A nanobody against a Frisingicoccus response regulator

The starting design is a 113-residue nanobody that sits against a helix and neighbouring loops of a response regulator from Frisingicoccus sp. All structures and outcomes here are computed, and none has been confirmed by experiment.

Target sequence: MKILHLEDDVFKRKKIERILCSAGADHSVWVKNLEDGIICIEEAQNKSEPYDLIISDMYYPLKDGGRETEAGTMLLSILKDKGIDTPVIICSSARLRIPEAYECLWYSENSNWDRQLESLLRKIQEK

Starting nanobody: QVQLQESGGGLVQPGGSLRLSCAASGTSIEDSFMGWYRQAPGKERELVASIMGNNAIAYAESVEGRFTISRDNVKNTLYLQMNSLKPEDTAMYYCRDSDTDSWGQGTQVTVSS

Computed backbone of the complex, before any changes:
């Protein structure tokens, strides 16, 4: 399973990476901003090797060195305009409801977000 | 220059409704990434709802099903319909244009028994 992860927090990235590795993700790619994520998505499409899943934070920069903004919603909007149906999981410290997302996970020590992520990975792999 | 003016706040009883309006000038909300944020005393400003030009929408989980974000492109006005209001919805509500990082001055919503 090929996964793209958009996240600017290195600590959170490493926690999610451990879960992805234990679930057998073959091609996990990490980027820190929206622009690089879109480039990765387009390159994968051009090579006929599209991502199976996108995991995104809600707030991160649009470009390297930029201010954090609501990039998760922008990602979903861009994918919608491009007709790209790749499931997007929003994993955020904010508790959110986003109709265009495959699922929203509340990233908190007070939630089971990690077990929820594991369950979602299994569901997506069964397709 | 972008200017955003909120209105429609006030004092309301629990279970009541309000509709917030944000009149925009110097930008077209039709193509803009618009949102409502709120700040309660002693707390950080938080996202309530946001809307993109292609109607991609995000809500805070705490308001989902109760609040509805919308816009009127003819009036160049953003709306927040707030139903089933609760005391925890008490805050200053701000309109934002994320493309220009522009904020209104806010409108107070107070939900009190």
């Amino acid at each position: 399973m090929k996964i793209l992860h958009l996240e600017d927090d290195v600590f959170k990235r490493k926690k999610i990476e451990r879960i992805l590795c234990s679930a057998g993700a073959d091609h996990s790619v990490w980027v820190k901003n929206l622009e690089d994520g879109i480039i990765c998505i387009e390159e994968a499409q051009n090579k006929s090797e599209p991502y199976d899943l996108i995991i995104s934070d809600m707030y991160y920069p649009l470009k390297d060195g930029g201010r954090e903004t609501e990039a998760g919603t922008m990602l979903l909007s861009i994918l919608k305009d491009k007709g790209i149906d790749t499931p997007v999981i929003i994993c955020s410290s904010a508790r959110l409801r986003i109709p265009e997302a495959y699922e929203c996970l509340w990233y908190s020590e007070n939630s089971n977000w990690d077990r929820q992520l594991e369950s979602l990975l299994r569901k997506i792999q069964e397709k | 220059q972008v200017q955003l003016q909120e209105s429609g706040g006030g004092l309301v009883q629990p279970g009541g409704s309000l509709r917030l309006s944000c009149a925009a000038s110097g930008t077209s909300i039709e193509d803009s990434f618009m949102g409502w944020y709120r700040q309660a005393p002693g707390k950080e400003r938080e996202l309530v709802a946001s809307i993109m030009g292609n109607n991609a929408i995000a809500y805070a989980e705490s308001v989902e099903g109760r609040f509805t974000i919308s816009r009127d492109n003819v009036k160049n006005t953003l709306y927040l319909q707030m139903n089933s209001l609760k005391p925890e919805d008490t805050a200053m509500y701000y309109c934002r244009d994320s493309d220009t990082d522009s904020w209104g001055q806010g409108t107070q919503v107070t939900v009190s028994s």

Residues are numbered sequentially along each chain, without an antibody numbering scheme. The binder's CDR2 does much of the work along the target helix: M52 lies against the target's M74 and S77, A56 rests on S77, and N54 hydrogen-bonds to S77, K80 and D81. From CDR1, F33 covers the target's E70, T73 and M74, while the binder's Y37 and S50 hydrogen-bond to E70.

Further along, the binder's A58 meets the target's I98, and Y59 pairs backbone to backbone with R97. In the framework, E61 forms salt bridges with the target's R95 and R97, and E64 leans on R97. From CDR3, D101 forms a salt bridge with the target's R67. This is the first working design, and each step is compared with the working design of the moment.

The first step is F33R, in CDR1. In this variant, the predicted interaction with the target is greatly weakened. The phenylalanine ring lay across the target's E70, T73 and M74, whereas the arginine variant cannot be placed reliably. Although arginine could in principle pair with E70, a flexible, charged chain is probably a poor substitute for a flat, nonpolar surface over threonine and methionine. F33 stays.

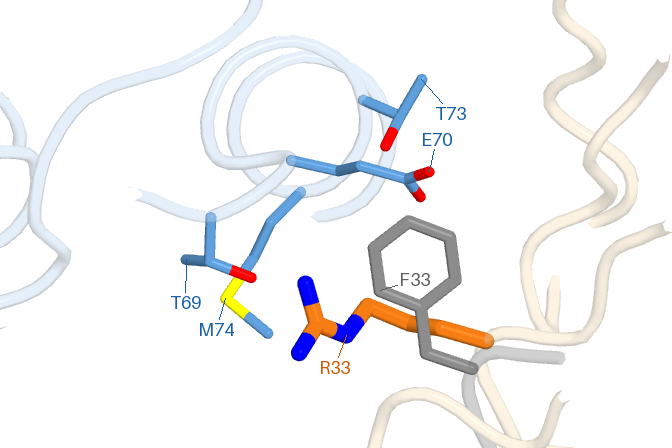
F33R beside the target's T69, E70, T73 and M74, with the old side chain gray, the new one orange and target residues blue. These views use one predicted model apiece and draw its polar contacts as dashes; the description keeps to bonds found in a majority of the models.

The next step combines A56D in CDR2 with D101G in CDR3. Together they are expected to lower affinity sharply, and no dependable bound structure emerges. Aspartate puts a charge where alanine rested against the target's S77, and glycine removes the side chain that paired with R67. Either could matter, and their effects cannot be separated. Neither is kept.

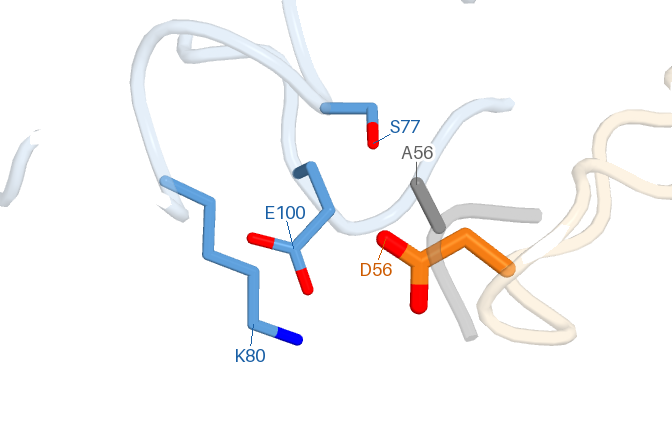
A56D with the target's S77, K80 and E100.

With N54Y in CDR2, the binder is predicted to bind far worse. Asparagine's compact amide hydrogen-bonded to the target's S77 and D81, while its backbone bonded to K80. The tyrosine variant has no trustworthy placement to inspect, but a large ring probably cannot reproduce that short-range polar fit. N54 remains.

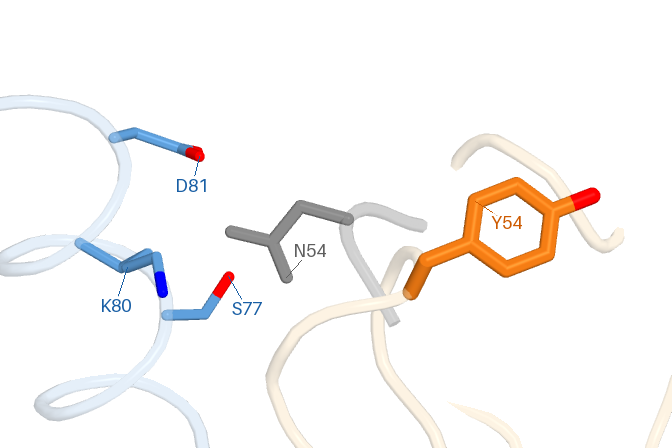
N54Y with the target's S77, K80 and D81.

The binder bearing D99S in CDR3 is predicted to hold the target about as well as the working design. Neither aspartate nor serine makes a lasting contact here, so losing the charge appears to cost little and gain little. The edit is not adopted.

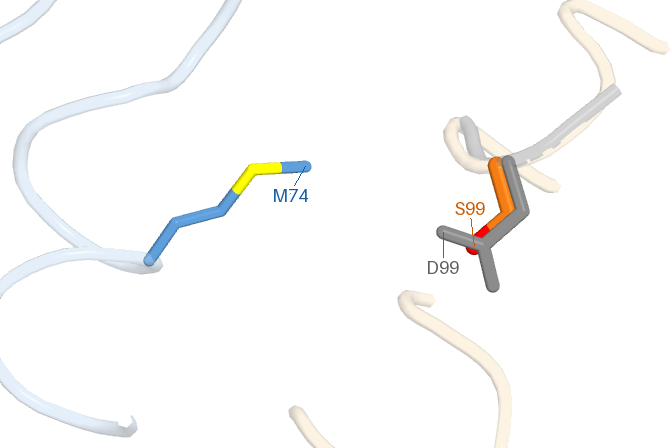
D99S with the target's M74.

In the D101R variant, also in CDR3, the modelled interaction is weakened. The salt bridge to the target's R67 gives way to a positive charge close to that same arginine. The binder's M52 gains contact with T73, but swapping attraction for repulsion likely outweighs it. D101 is retained.

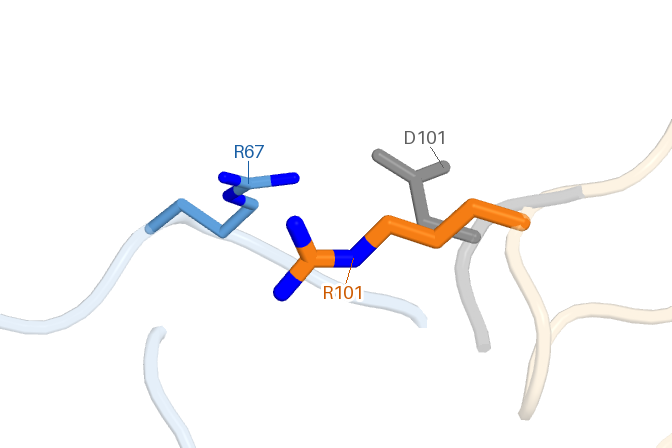
D101R with the target's R67.

F33Y in CDR1 and S50E in CDR2 are together expected to lower affinity greatly. Both original residues met the target's E70, and the variant's position on the target is too uncertain to read. Tyrosine adds a hydroxyl to a snug ring, while glutamate replaces a small hydrogen-bond donor with a longer acid facing another acid. The latter looks unfavorable, but neither edit is tested alone. Both are dropped.

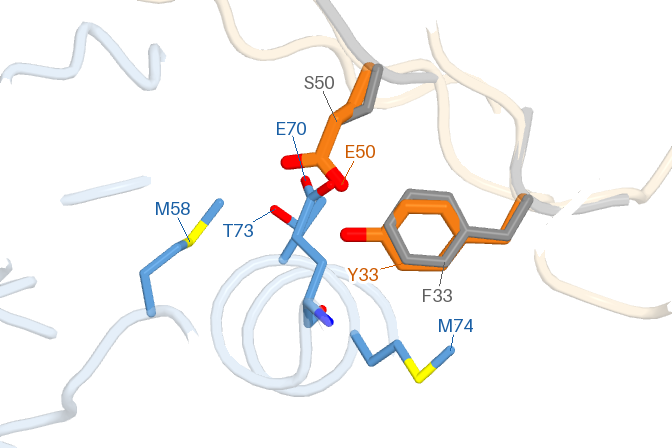
F33Y and S50E, laid onto the earlier design's pose, with the target's M58, E70, T73 and M74.

With S98I in CDR3, the binder is predicted to bind far better. Serine had no lasting contact, and isoleucine only grazes the target's T69 and E70. Meanwhile the binder loses the Y37 hydrogen bond to E70, the close packing of N54 against D81, and the D101 salt bridge to R67. These contacts do not explain so large a gain; the branched side chain may help settle the loop, but that is conjecture. S98I joins the working design.

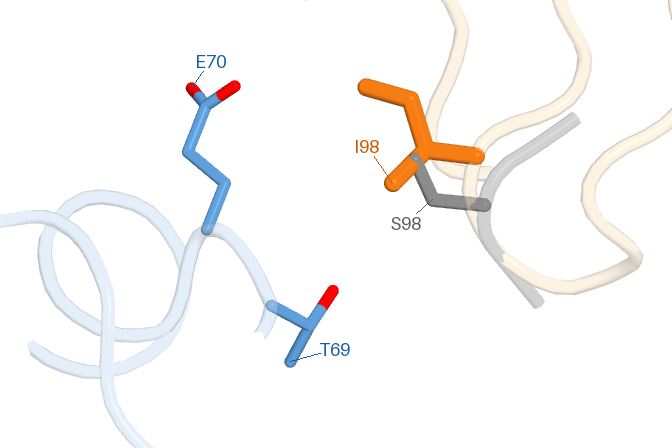
S98I with the target's T69 and E70.

The binder bearing G53H and I57K, both in CDR2, is predicted to grip the target better than the working design. Glycine made no steady contact, whereas histidine hydrogen-bonds to the target's D81, a natural partner for a donor. Lysine, like the isoleucine before it, only brushes I98 and P99. The new bond is the more visible explanation, though the gain belongs to the pair. Both edits are carried forward.

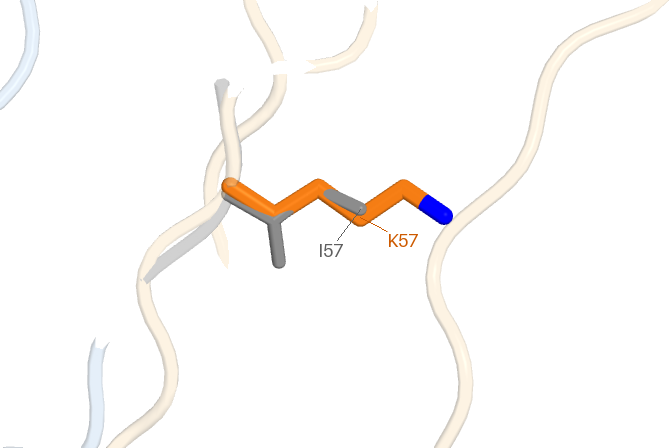
I57K, with no target residue close enough to be drawn.

In the A58P variant, the predicted interaction is much weaker, and the complex cannot be modelled with confidence. This CDR2 alanine sat against the target's I98, next to the binder's Y59 and its backbone bond with R97. Proline restricts the backbone and removes an amide hydrogen, so it may distort the strand that presents both contacts. A58 stays.

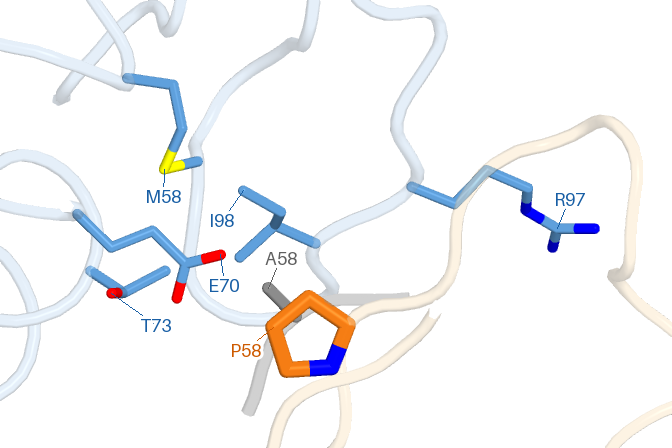
A58P with the target's M58, E70, T73, R97 and I98.

S50R and A58T, both in CDR2, are expected to reduce affinity severely. Serine hydrogen-bonded to the target's E70 and alanine fitted against I98, but no reliable arrangement is found for their replacements. Both edits add bulk where small residues faced the target, which suggests crowding without showing which is responsible. The working design is unchanged.

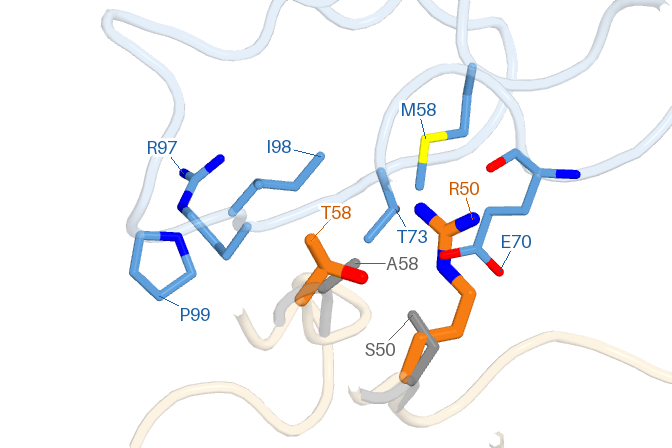
A58T and S50R, laid onto the earlier design's pose, with the target's M58, E70, T73, R97, I98 and P99.

With A56V in CDR2, the binder is predicted to bind better. Alanine reached only the target's S77, while valine also nestles against L76, K80 and E100. Its extra methyl groups plausibly fill a shallow hollow lined by leucine and the carbon stretches of the charged side chains, more than offsetting the lost contact between the binder's E61 and the target's L96. Aspartate, tried here earlier alongside D101G, would offer no such nonpolar surface. A56V enters the working design.

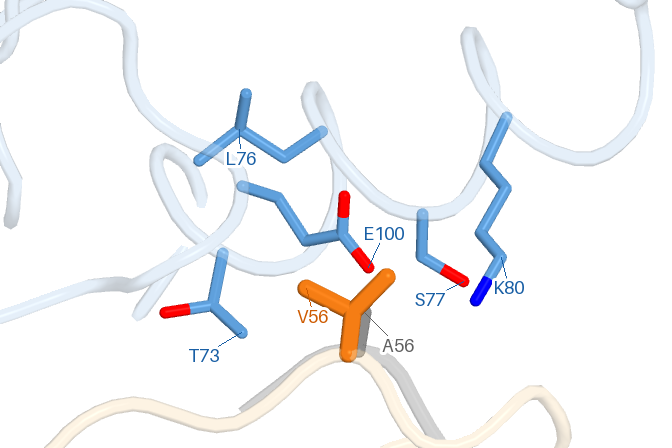
A56V with the target's T73, L76, S77, K80 and E100.

The binder bearing F33M in CDR1 and N54S in CDR2 is predicted to hold the target less well than the working design. Methionine keeps contact with the target's M74 but gives up E70 and T73. Serine still bonds to the S77 side chain and, through its backbone, to K80, but loses the bonds to D81 and the S77 backbone. Elsewhere the binder's M52 gains T73 and V56 loses K80. Both edits thin the interface, so either may contribute, and neither is kept.

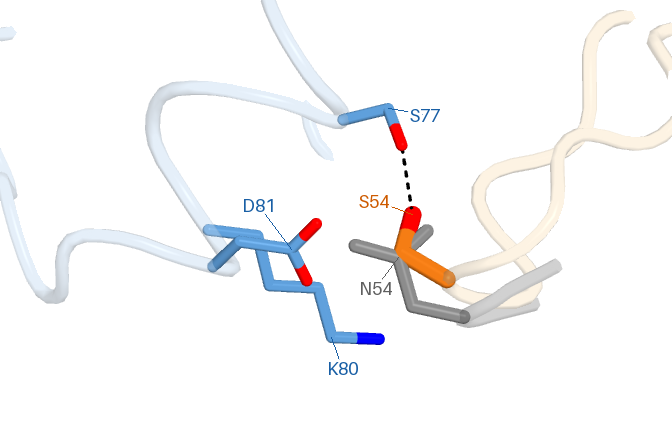
N54S with the target's S77, K80 and D81.

In the K57R variant, the modelled interaction is essentially preserved. Lysine at this CDR2 position skims the target's R97, I98 and P99, and arginine extends that faint contact to E100 without forming a salt bridge. The side chain seems too peripheral for the swap to matter. K57 stays.

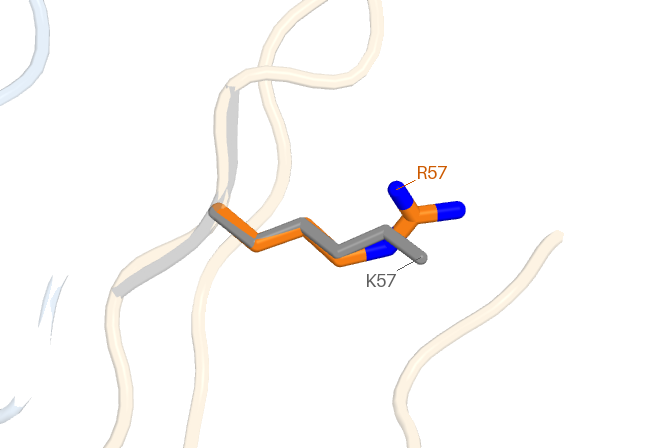
K57R, with no target residue close enough to be drawn.

S50R alone in CDR2 is expected to lower affinity greatly. Yet the contacts look attractive: serine's hydrogen bond to the target's E70 becomes a salt bridge with added packing, the binder's Y37 regains its bond to E70, and M52 reaches T73. They do not account for the loss. Since every variant with arginine or glutamate here fares far worse, limited room is a reasonable inference. This edit could also have been enough to sink the earlier pairing with A58T. S50 is retained.

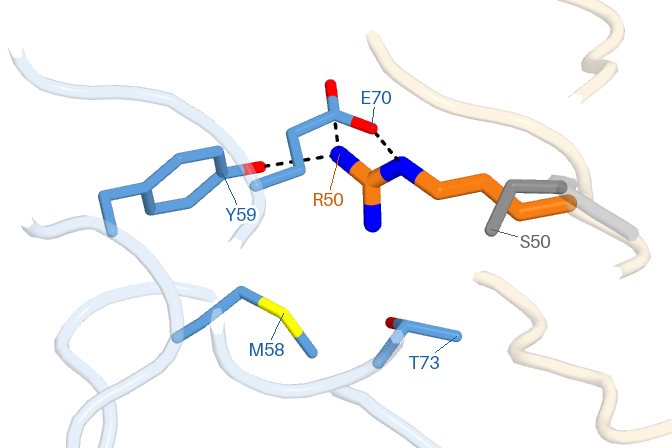
S50R with the target's M58, Y59, E70 and T73.

With D99E in CDR3, the binder is predicted to bind about the same. Aspartate now lies at the fringe of the target's R67 and M74, and the longer glutamate engages them no more firmly. As with serine earlier, the position seems tolerant. The edit is not taken up.

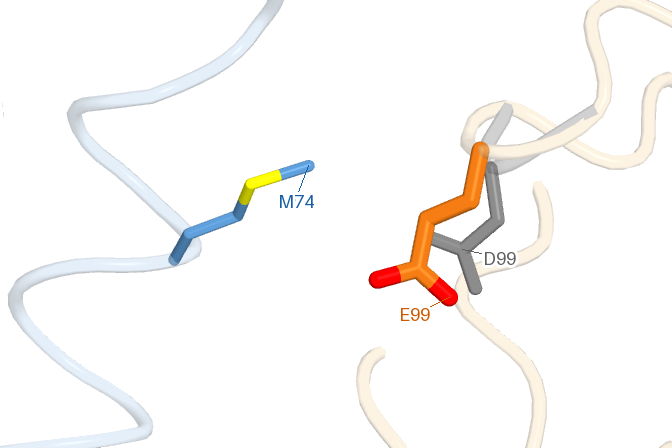
D99E with the target's M74.

The binder bearing I29V in CDR1 and K57M in CDR2 is predicted to stick about as well as the working design. Neither residue at position 29 makes steady contact, and methionine skims the target's R97, I98 and P99 just as lysine did. The charge at position 57 therefore appears dispensable. Neither edit is kept.

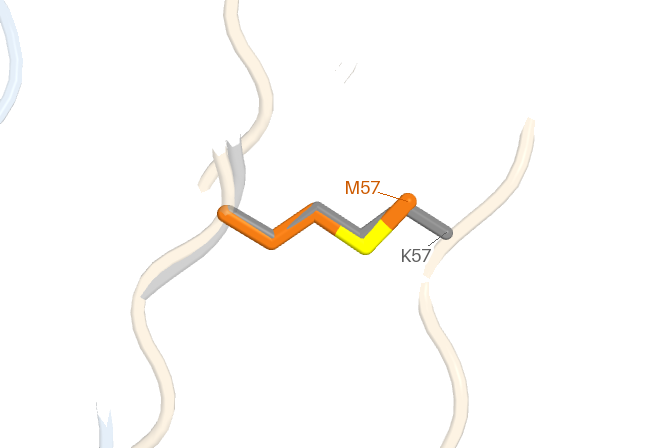
K57M, with no target residue close enough to be drawn.

The best design overall carries G53H, A56V, I57K and S98I. It is predicted to bind far better than the start, and its interface is modelled with confidence.

Final nanobody: QVQLQESGGGLVQPGGSLRLSCAASGTSIEDSFMGWYRQAPGKERELVASIMHNNVKAYAESVEGRFTISRDNVKNTLYLQMNSLKPEDTAMYYCRDIDTDSWGQGTQVTVSS

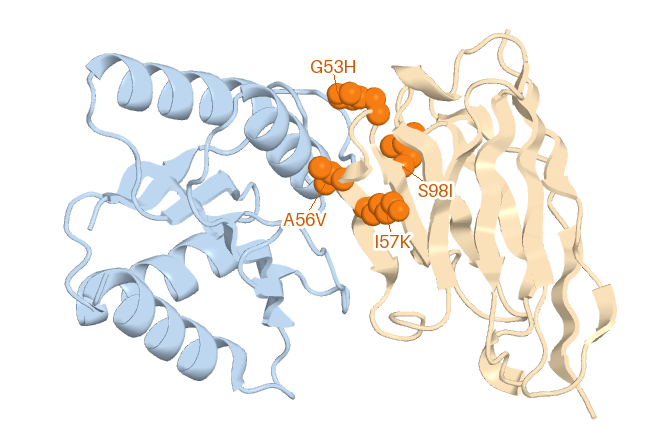
The whole final complex, with the target pale blue, the binder pale orange and side chains that differ from the start shown as orange spheres.

For this target, the predictions favor a close fit along the helix from T73 to D81. The binder does best with phenylalanine at 33 over the target's E70, T73 and M74, a small hydrogen-bond donor at 50 facing E70, and a compact, nonpolar valine at 56. M52 supports this face throughout, though it is never varied. At the S77 to D81 end, the favored design has polar partners: asparagine at 54 and histidine at 53, the latter tested only with I57K. Isoleucine at binder position 98 is strongly favored, for reasons the contacts leave open.

Along the target's R95 to I98 loop, the favored design keeps alanine at 58, the backbone bond from Y59, and the untested framework acids E61 and E64. Binder positions 29, 57 and 99 tolerate the substitutions tried. The predictions argue against arginine at 33, long charged side chains at 50, a bulky ring at 54, proline at 58, and added positive charge near the target's R67, where the binder's R96 already lies close.